The binding site on this ProQ/FINO family protein from Yersinia poses a mixed chemical problem. Its helices present a cluster of arginines and lysines beside a patch of aliphatic and aromatic side chains, with acidic residues at the edge, so a partner must negotiate charge and shape together. The partner here is a helical minibinder of 89 residues. All structures and outcomes described below come from computation, and none from experiment.

Target sequence: MSIMQGDWPALFNSQQPRLMTINIREDFYHDTERRALPLSHKVLCRCLRAITRSPNYLSQILMDAPRYDLDGVAHGQVTGQEYQYALECLAKMN

Starting binder sequence: SLRLLRRIARRYFDLLIERAPSEQRASYRETRDAYEARISAILSSASSSGSSDDDVLDDIFDVAFDFFPGLSFDFMQMAFDRAIEEVRQ

Backbone model:
Amino acid sequence: MSIMQGDWPALFNSQQPRLMTINIREDFYHDTERRALPLSHKVLCRCLRAITRSPNYLSQILMDAPRYDLDGVAHGQVTGQEYQYALECLAKMN
Amino acid sequence: SLRLLRRIARRYFDLLIERAPSEQRASYRETRDAYEARISAILSSASSSGSSDDDVLDDIFDVAFDFFPGLSFDFMQMAFDRAIEEVRQ
């Protein structure tokens, strides 16, 4: 989380990450290359996996909840299918 | 073990097919064959280089994005964790 906060503060604050857009992985790779950030594809992927596994992230996956791009702009929303799967995953964590 | 990792990769792909919108999938045969080739390459490289299971799992997770561009990262991660849990049981 803290590695990502400095470079993408619109998505990652100290308390709660925002739900991310569908193409976010490719956007991170492009932005990292454009800005010459010292972050490998493997490190980015590992950080994103840790963020999306967290209860703080998963609890935000509600029907029609907005998803945000790297700049904090809303683009797209959670589908009913995604919402149902998140409920199932949260139940298993307990 | 490479056998366990391959089982996880296969279950992961099946779960993604089940949850993906049907209009975004190529024919089952075309997509599955290509995916299996990518998984075999990952496992062969890991065997040669002595990569950890976690490094291999990261690669398995990531390669699926080439086949399911319409699914969100969090959905892919949830399916992946499900596949790991099911295979390890």
């Amino acid at each position: 989380m803290s590695i990502m906060q400095g470079d993408w503060p619109a998505l990652f604050n100290s308390q709660q990450p925002r739900l991310m857009t569908i193409n976010i992985r490719e956007d991170f790779y492009h932005d990292t290359e454009r800005r010459a950030l010292p972050l490998s594809h493997k490190v980015l992927c590992r950080c994103l996996r840790a963020i999306t596994r967290s209860p703080n992230y998963l609890s935000q996956i509600l029907m029609d909840a907005p998803r945000y791009d790297l700049d904090g702009v809303a683009h797209g929303q959670v589908t009913g299918q995604e919402y149902q799967y998140a409920l199932e995953c949260l139940a298993k964590m307990n | 073990s490479l056998r366990l990792l391959r089982r996880i990769a296969r279950r992961y792909f099946d779960l993604l097919i089940e949850r993906a919108p049907s209009e975004q999938r190529a024919s089952y045969r075309e997509t599955r064959d290509a995916y299996e080739a990518r998984i075999s390459a990952i496992l062969s490289s890991a065997s040669s280089s002595g990569s950890s299971d976690d490094d291999v799992l990261d690669d398995i997770f990531d390669v699926a994005f080439d086949f399911f561009p319409g699914l969100s990262f969090d959905f892919m991660q949830m399916a992946f964790d499900r596949a790991i849990e099911e295979v390890r049981q």

Each step mutates the parent, meaning the best binder so far. The first mutation is R19V, in helix 1. The arginine rests on target Y85, forms a salt bridge with target E88 and makes a backbone hydrogen bond to target Q81. R19V leaves the predicted hold on the target tighter, and this design becomes the parent. Valine gives up the salt bridge but keeps the other contacts, suggesting that a compact nonpolar group suits Y85 better than a long, flexible, charged one.

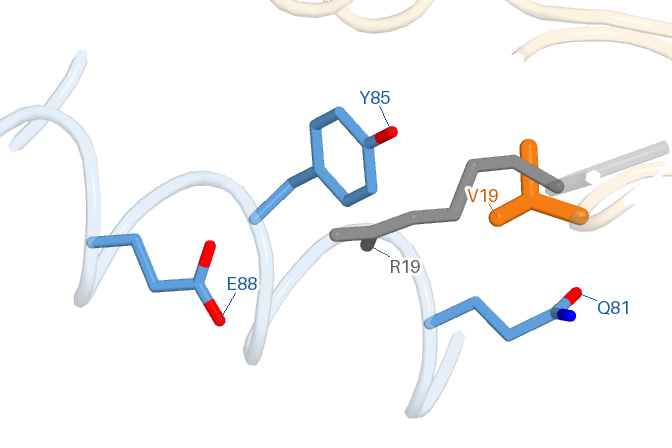
R19V with target Q81, Y85 and E88, showing the old side chain in gray, the new one in orange and the target in blue. Here and below, any dashes link polar atoms that lie close in one sampled model; only those that persist from model to model count as bonds in the text.

F75M, in helix 4, replaces a ring lying against target E82 and Y85. The modelled complex stays about as stable as before, so the parent is kept. Methionine preserves both contacts and also reaches target I61, while binder R82 loses its links to target Y85 and E88. Nonpolar bulk may matter more here than aromaticity.

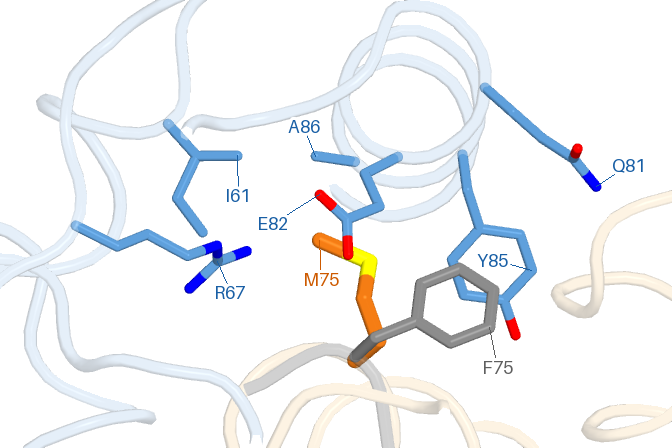
F75M with target I61, R67, Q81, E82, Y85 and A86.

D58S, in helix 3, removes a carboxylate paired with both target R46 and R49. Against the parent, it likely loses on binding and is discarded. Serine only grazes R49. A short, neutral side chain probably cannot replace an acid between two positive charges.

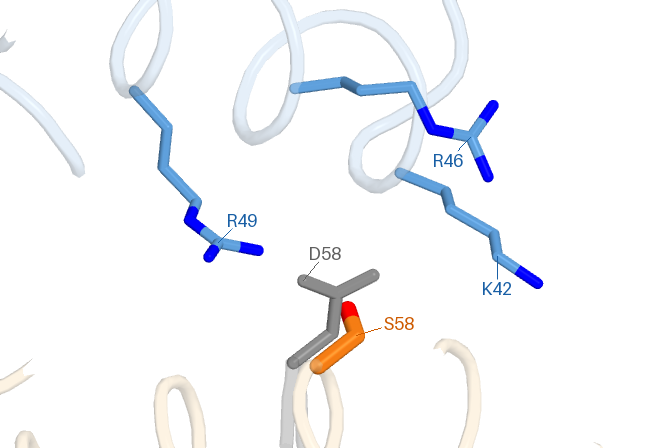
D58S with target K42, R46 and R49.

M78I alters a helix 4 methionine nestled among target L58, I61, Y85, A86 and C89. With M78I, the computed complex seems more loosely bound, and methionine stays. Isoleucine loses I61 and A86. It is just as hydrophobic, but its shorter, branched shape apparently fits this pocket less well.

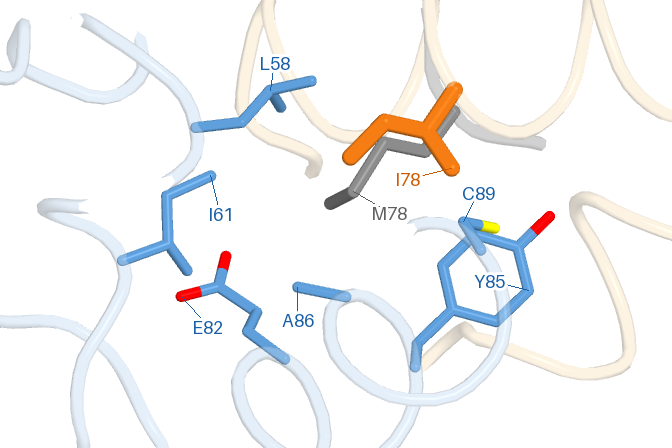
M78I with target L58, I61, E82, Y85, A86 and C89.

D74N turns a helix 4 acid into its amide. The aspartate contacts target T52 and I61, hydrogen-bonds to target Y57 and pairs with target R67, although it also lies near the like charge of target E82. Introducing D74N is predicted to lower binding sharply, and it is rejected. Asparagine bonds to the backbone of T52 but loses Y57 and R67, and binder S72 also lets go of R67. Since size hardly changes, the carboxylate probably anchors this polar network.

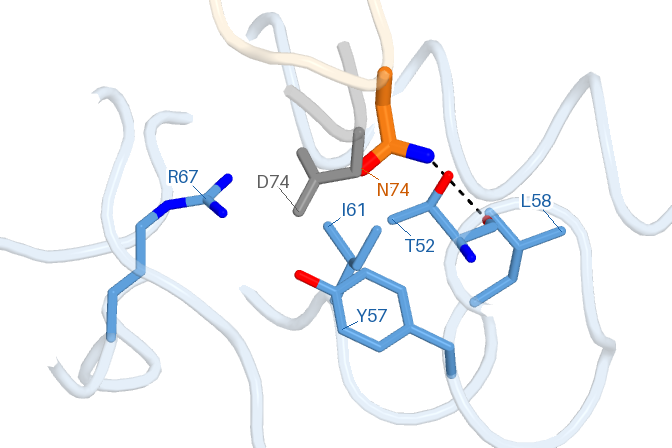
D74N with target T52, Y57, L58, I61 and R67.

M78L returns to the methionine in the pocket running from target L58 and I61 to C89. It leaves the modelled grip looser than the parent's and is set aside. Leucine retains target Y85, A86 and C89 but misses L58 and I61. Like isoleucine, it seems to lack the reach to span the pocket.

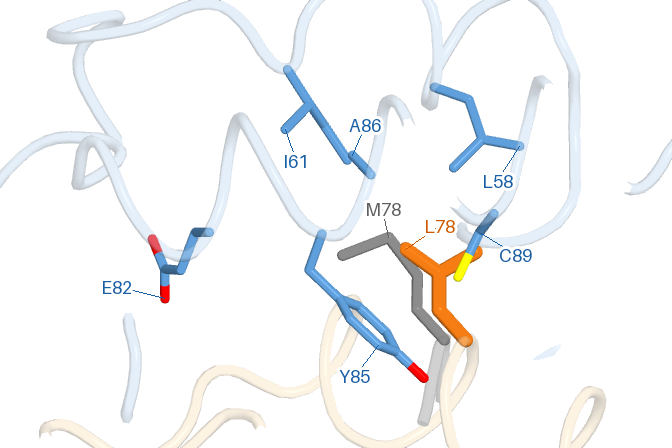
M78L with target L58, I61, E82, Y85, A86 and C89.

S72F lies in the loop before helix 4, where serine touches target I22 and hydrogen-bonds to target R67 and E82. Owing to S72F, the predicted complex weakens, so serine remains. The ring lies against all three residues and target T21, without the hydrogen bonds, and neighboring binder D74 loses target I61. A large ring may crowd this polar corner.

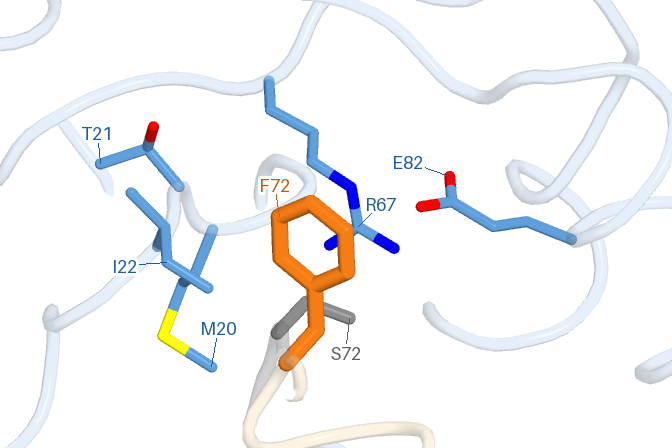
S72F with target M20, T21, I22, R67 and E82.

F65Q replaces a helix 3 phenylalanine resting on target R25. It likely loses to the parent on binding and is dropped. Glutamine still touches R25, but the salt bridge from binder D59 to target K42 disappears. An aromatic face is plausibly a better partner for arginine than a flexible amide.

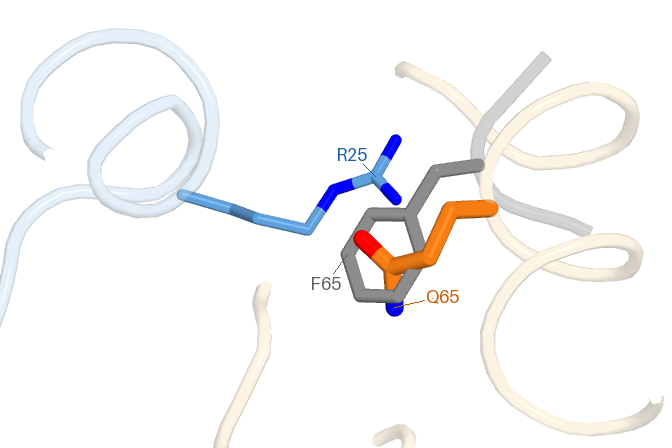
F65Q with target R25.

M78F puts a ring in place of the methionine that contacts target L58, I61, Y85, A86 and C89. The modelled complex seems far more loosely bound, and the parent stands. Phenylalanine touches all the same residues, so the pocket contacts alone do not explain the loss. Nearby, binder S72 loses target R67 and binder D74 loses target T52, hinting that the rigid ring displaces its neighbors.

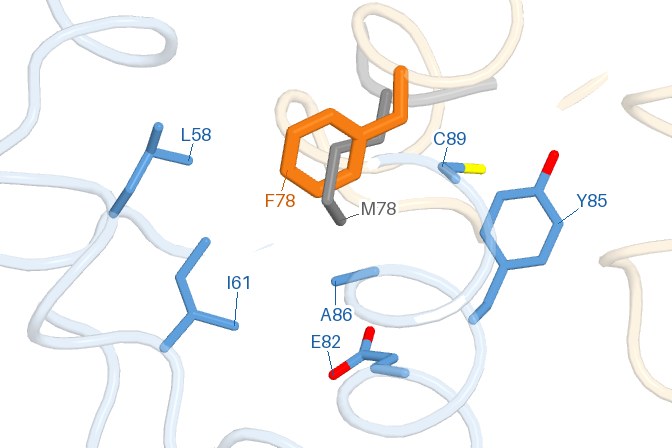
M78F with target L58, I61, E82, Y85, A86 and C89.

F73W enlarges a helix 4 ring seated among target R25, L48, R49 and T52. Introducing it is expected to lower binding greatly, and it is not retained. Tryptophan picks up target M20 and C45 but loses R49. The larger ring probably has to sit differently in a cavity suited to phenylalanine.

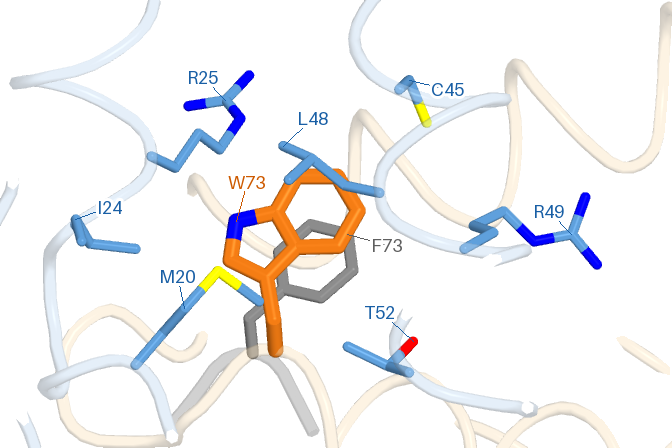
F73W with target M20, I24, R25, C45, L48, R49 and T52.

L15T changes a helix 1 leucine that only brushes target Y85. It leaves the predicted hold much as it was, and the parent is unchanged. Threonine makes equally little contact, so leucine's hydrophobic bulk appears to contribute little.

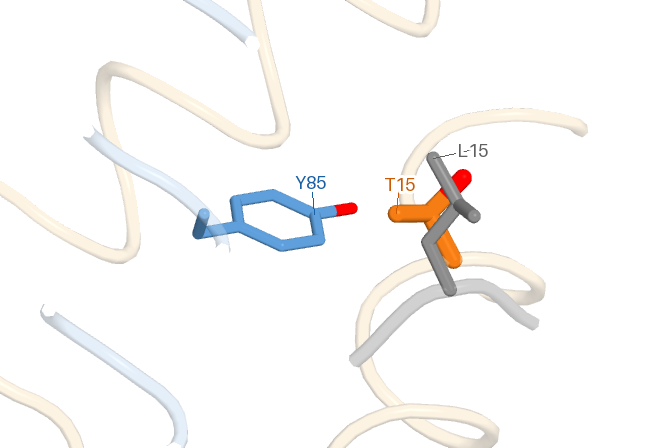
L15T with target Y85.

L15E places an acid at that same position on the fringe of target Y85. Owing to L15E, the computed complex strengthens, and this design, which also carries R19V, becomes the parent. Glutamate hydrogen-bonds to Y85, binder E18 settles against that ring, and binder A20 gains a backbone bond to target Q81. Securing helix 1 apparently outweighs losses elsewhere, including the links from binder D59 and D62 to target K42 and Y29, respectively.

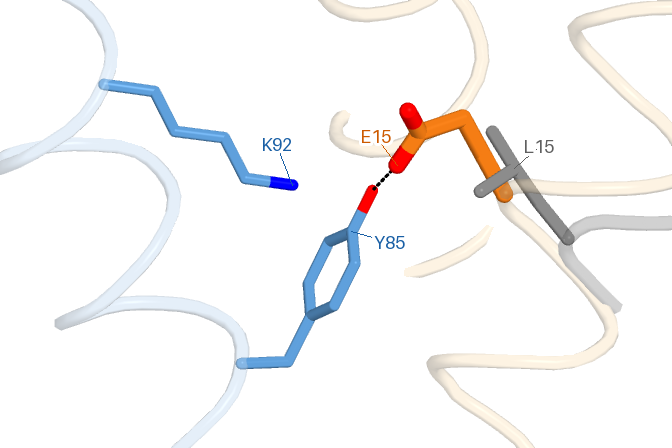
L15E with target Y85 and K92.

E85S shortens a glutamate in the binder's helix 4 that barely reaches target M93. Against the new parent, it likely ties on binding and is not adopted. Serine makes no lasting contact, as would be expected of a peripheral position.

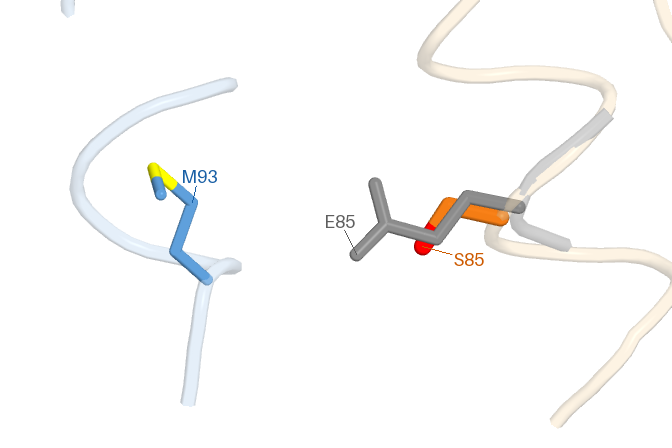
E85S with target M93.

E18R reverses the charge of the helix 1 residue leaning on target Y85. The predicted complex seems about as tightly bound, so glutamate stays. Arginine keeps Y85 and pairs with target E88, but also approaches target K92. Attraction and repulsion may cancel.

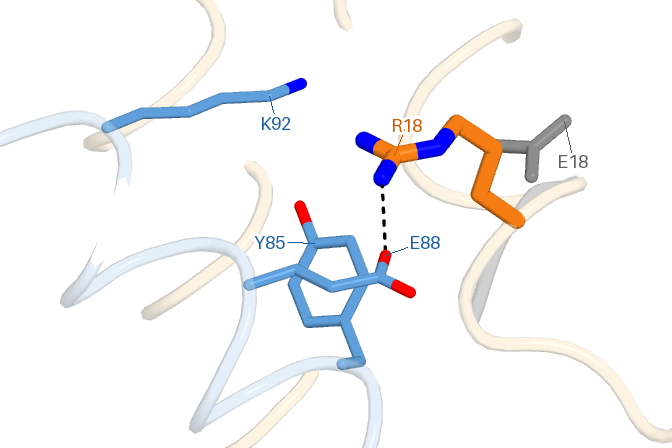
E18R with target Y85, E88 and K92.

S72P revisits the loop serine that touches target I22 and bonds to target R67 and E82. Introducing proline should leave modelled binding intact, and the parent is retained. Proline contacts the same residues without the hydrogen bonds. Their loss is thus tolerable, which points to bulk as the likelier problem with phenylalanine.

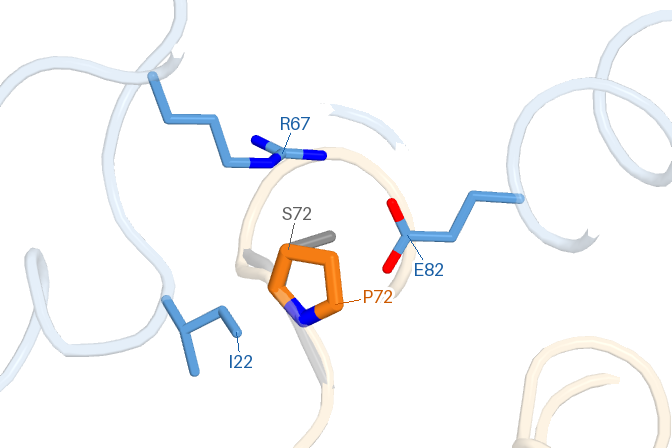
S72P with target I22, R67 and E82.

R82Y replaces a helix 4 arginine lying along target C89 and K92. R82Y leaves the predicted hold essentially unchanged and is not carried forward. Tyrosine keeps both contacts and adds target M93, but extra contact at this rim seems to be worth little.

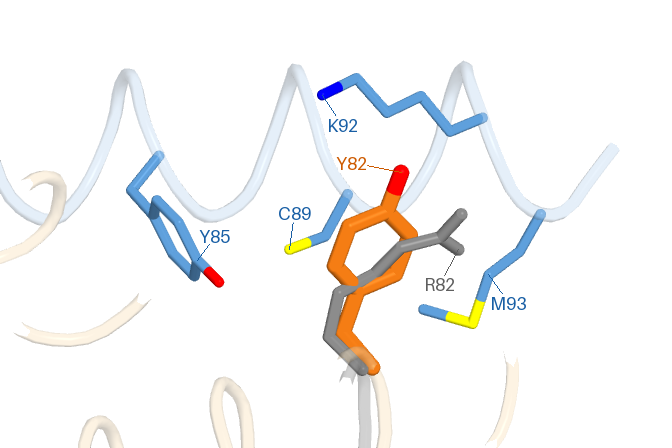
R82Y with target Y85, C89, K92 and M93.

The best design overall therefore carries R19V and L15E. It is predicted to bind far better than the starting design, with a confidently modelled interface.

Final binder sequence: SLRLLRRIARRYFDELIEVAPSEQRASYRETRDAYEARISAILSSASSSGSSDDDVLDDIFDVAFDFFPGLSFDFMQMAFDRAIEEVRQ

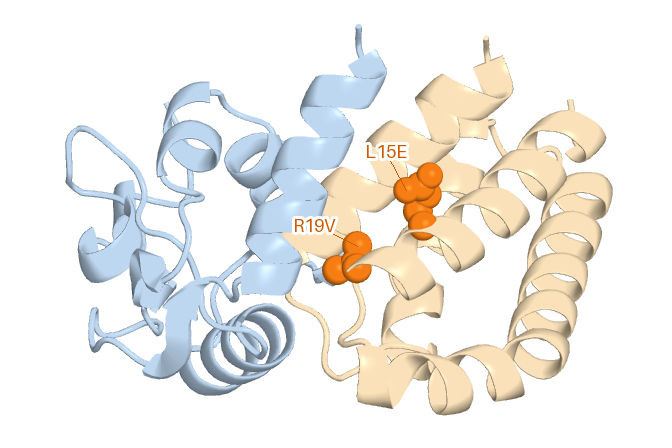
The whole final complex, with the target in pale blue, the binder in pale orange and the side chains that differ from the start as orange spheres.

For this target, the predictions favor a closely fitted core on binder helix 4: phenylalanine at 73 against target L48 and T52, aspartate at 74 for target Y57 and R67, and an unbranched, flexible methionine at 78 beside target A86 and C89. On helix 3, they favor an acid at 58 for target R46 and R49, and an aromatic ring at 65 over target R25. On helix 1, target Y85 is best served by a small nonpolar residue at 19 and a hydrogen-bonding glutamate at 15. Binder positions 18, 75, 82 and 85 tolerate the substitutions tried, and 72 accepts compact serine or proline. The changes to avoid are neutralizing 58 or 74, trading the ring at 65 for an amide, placing a bulkier ring at 72 or 73, and putting a branched or aromatic side chain at 78.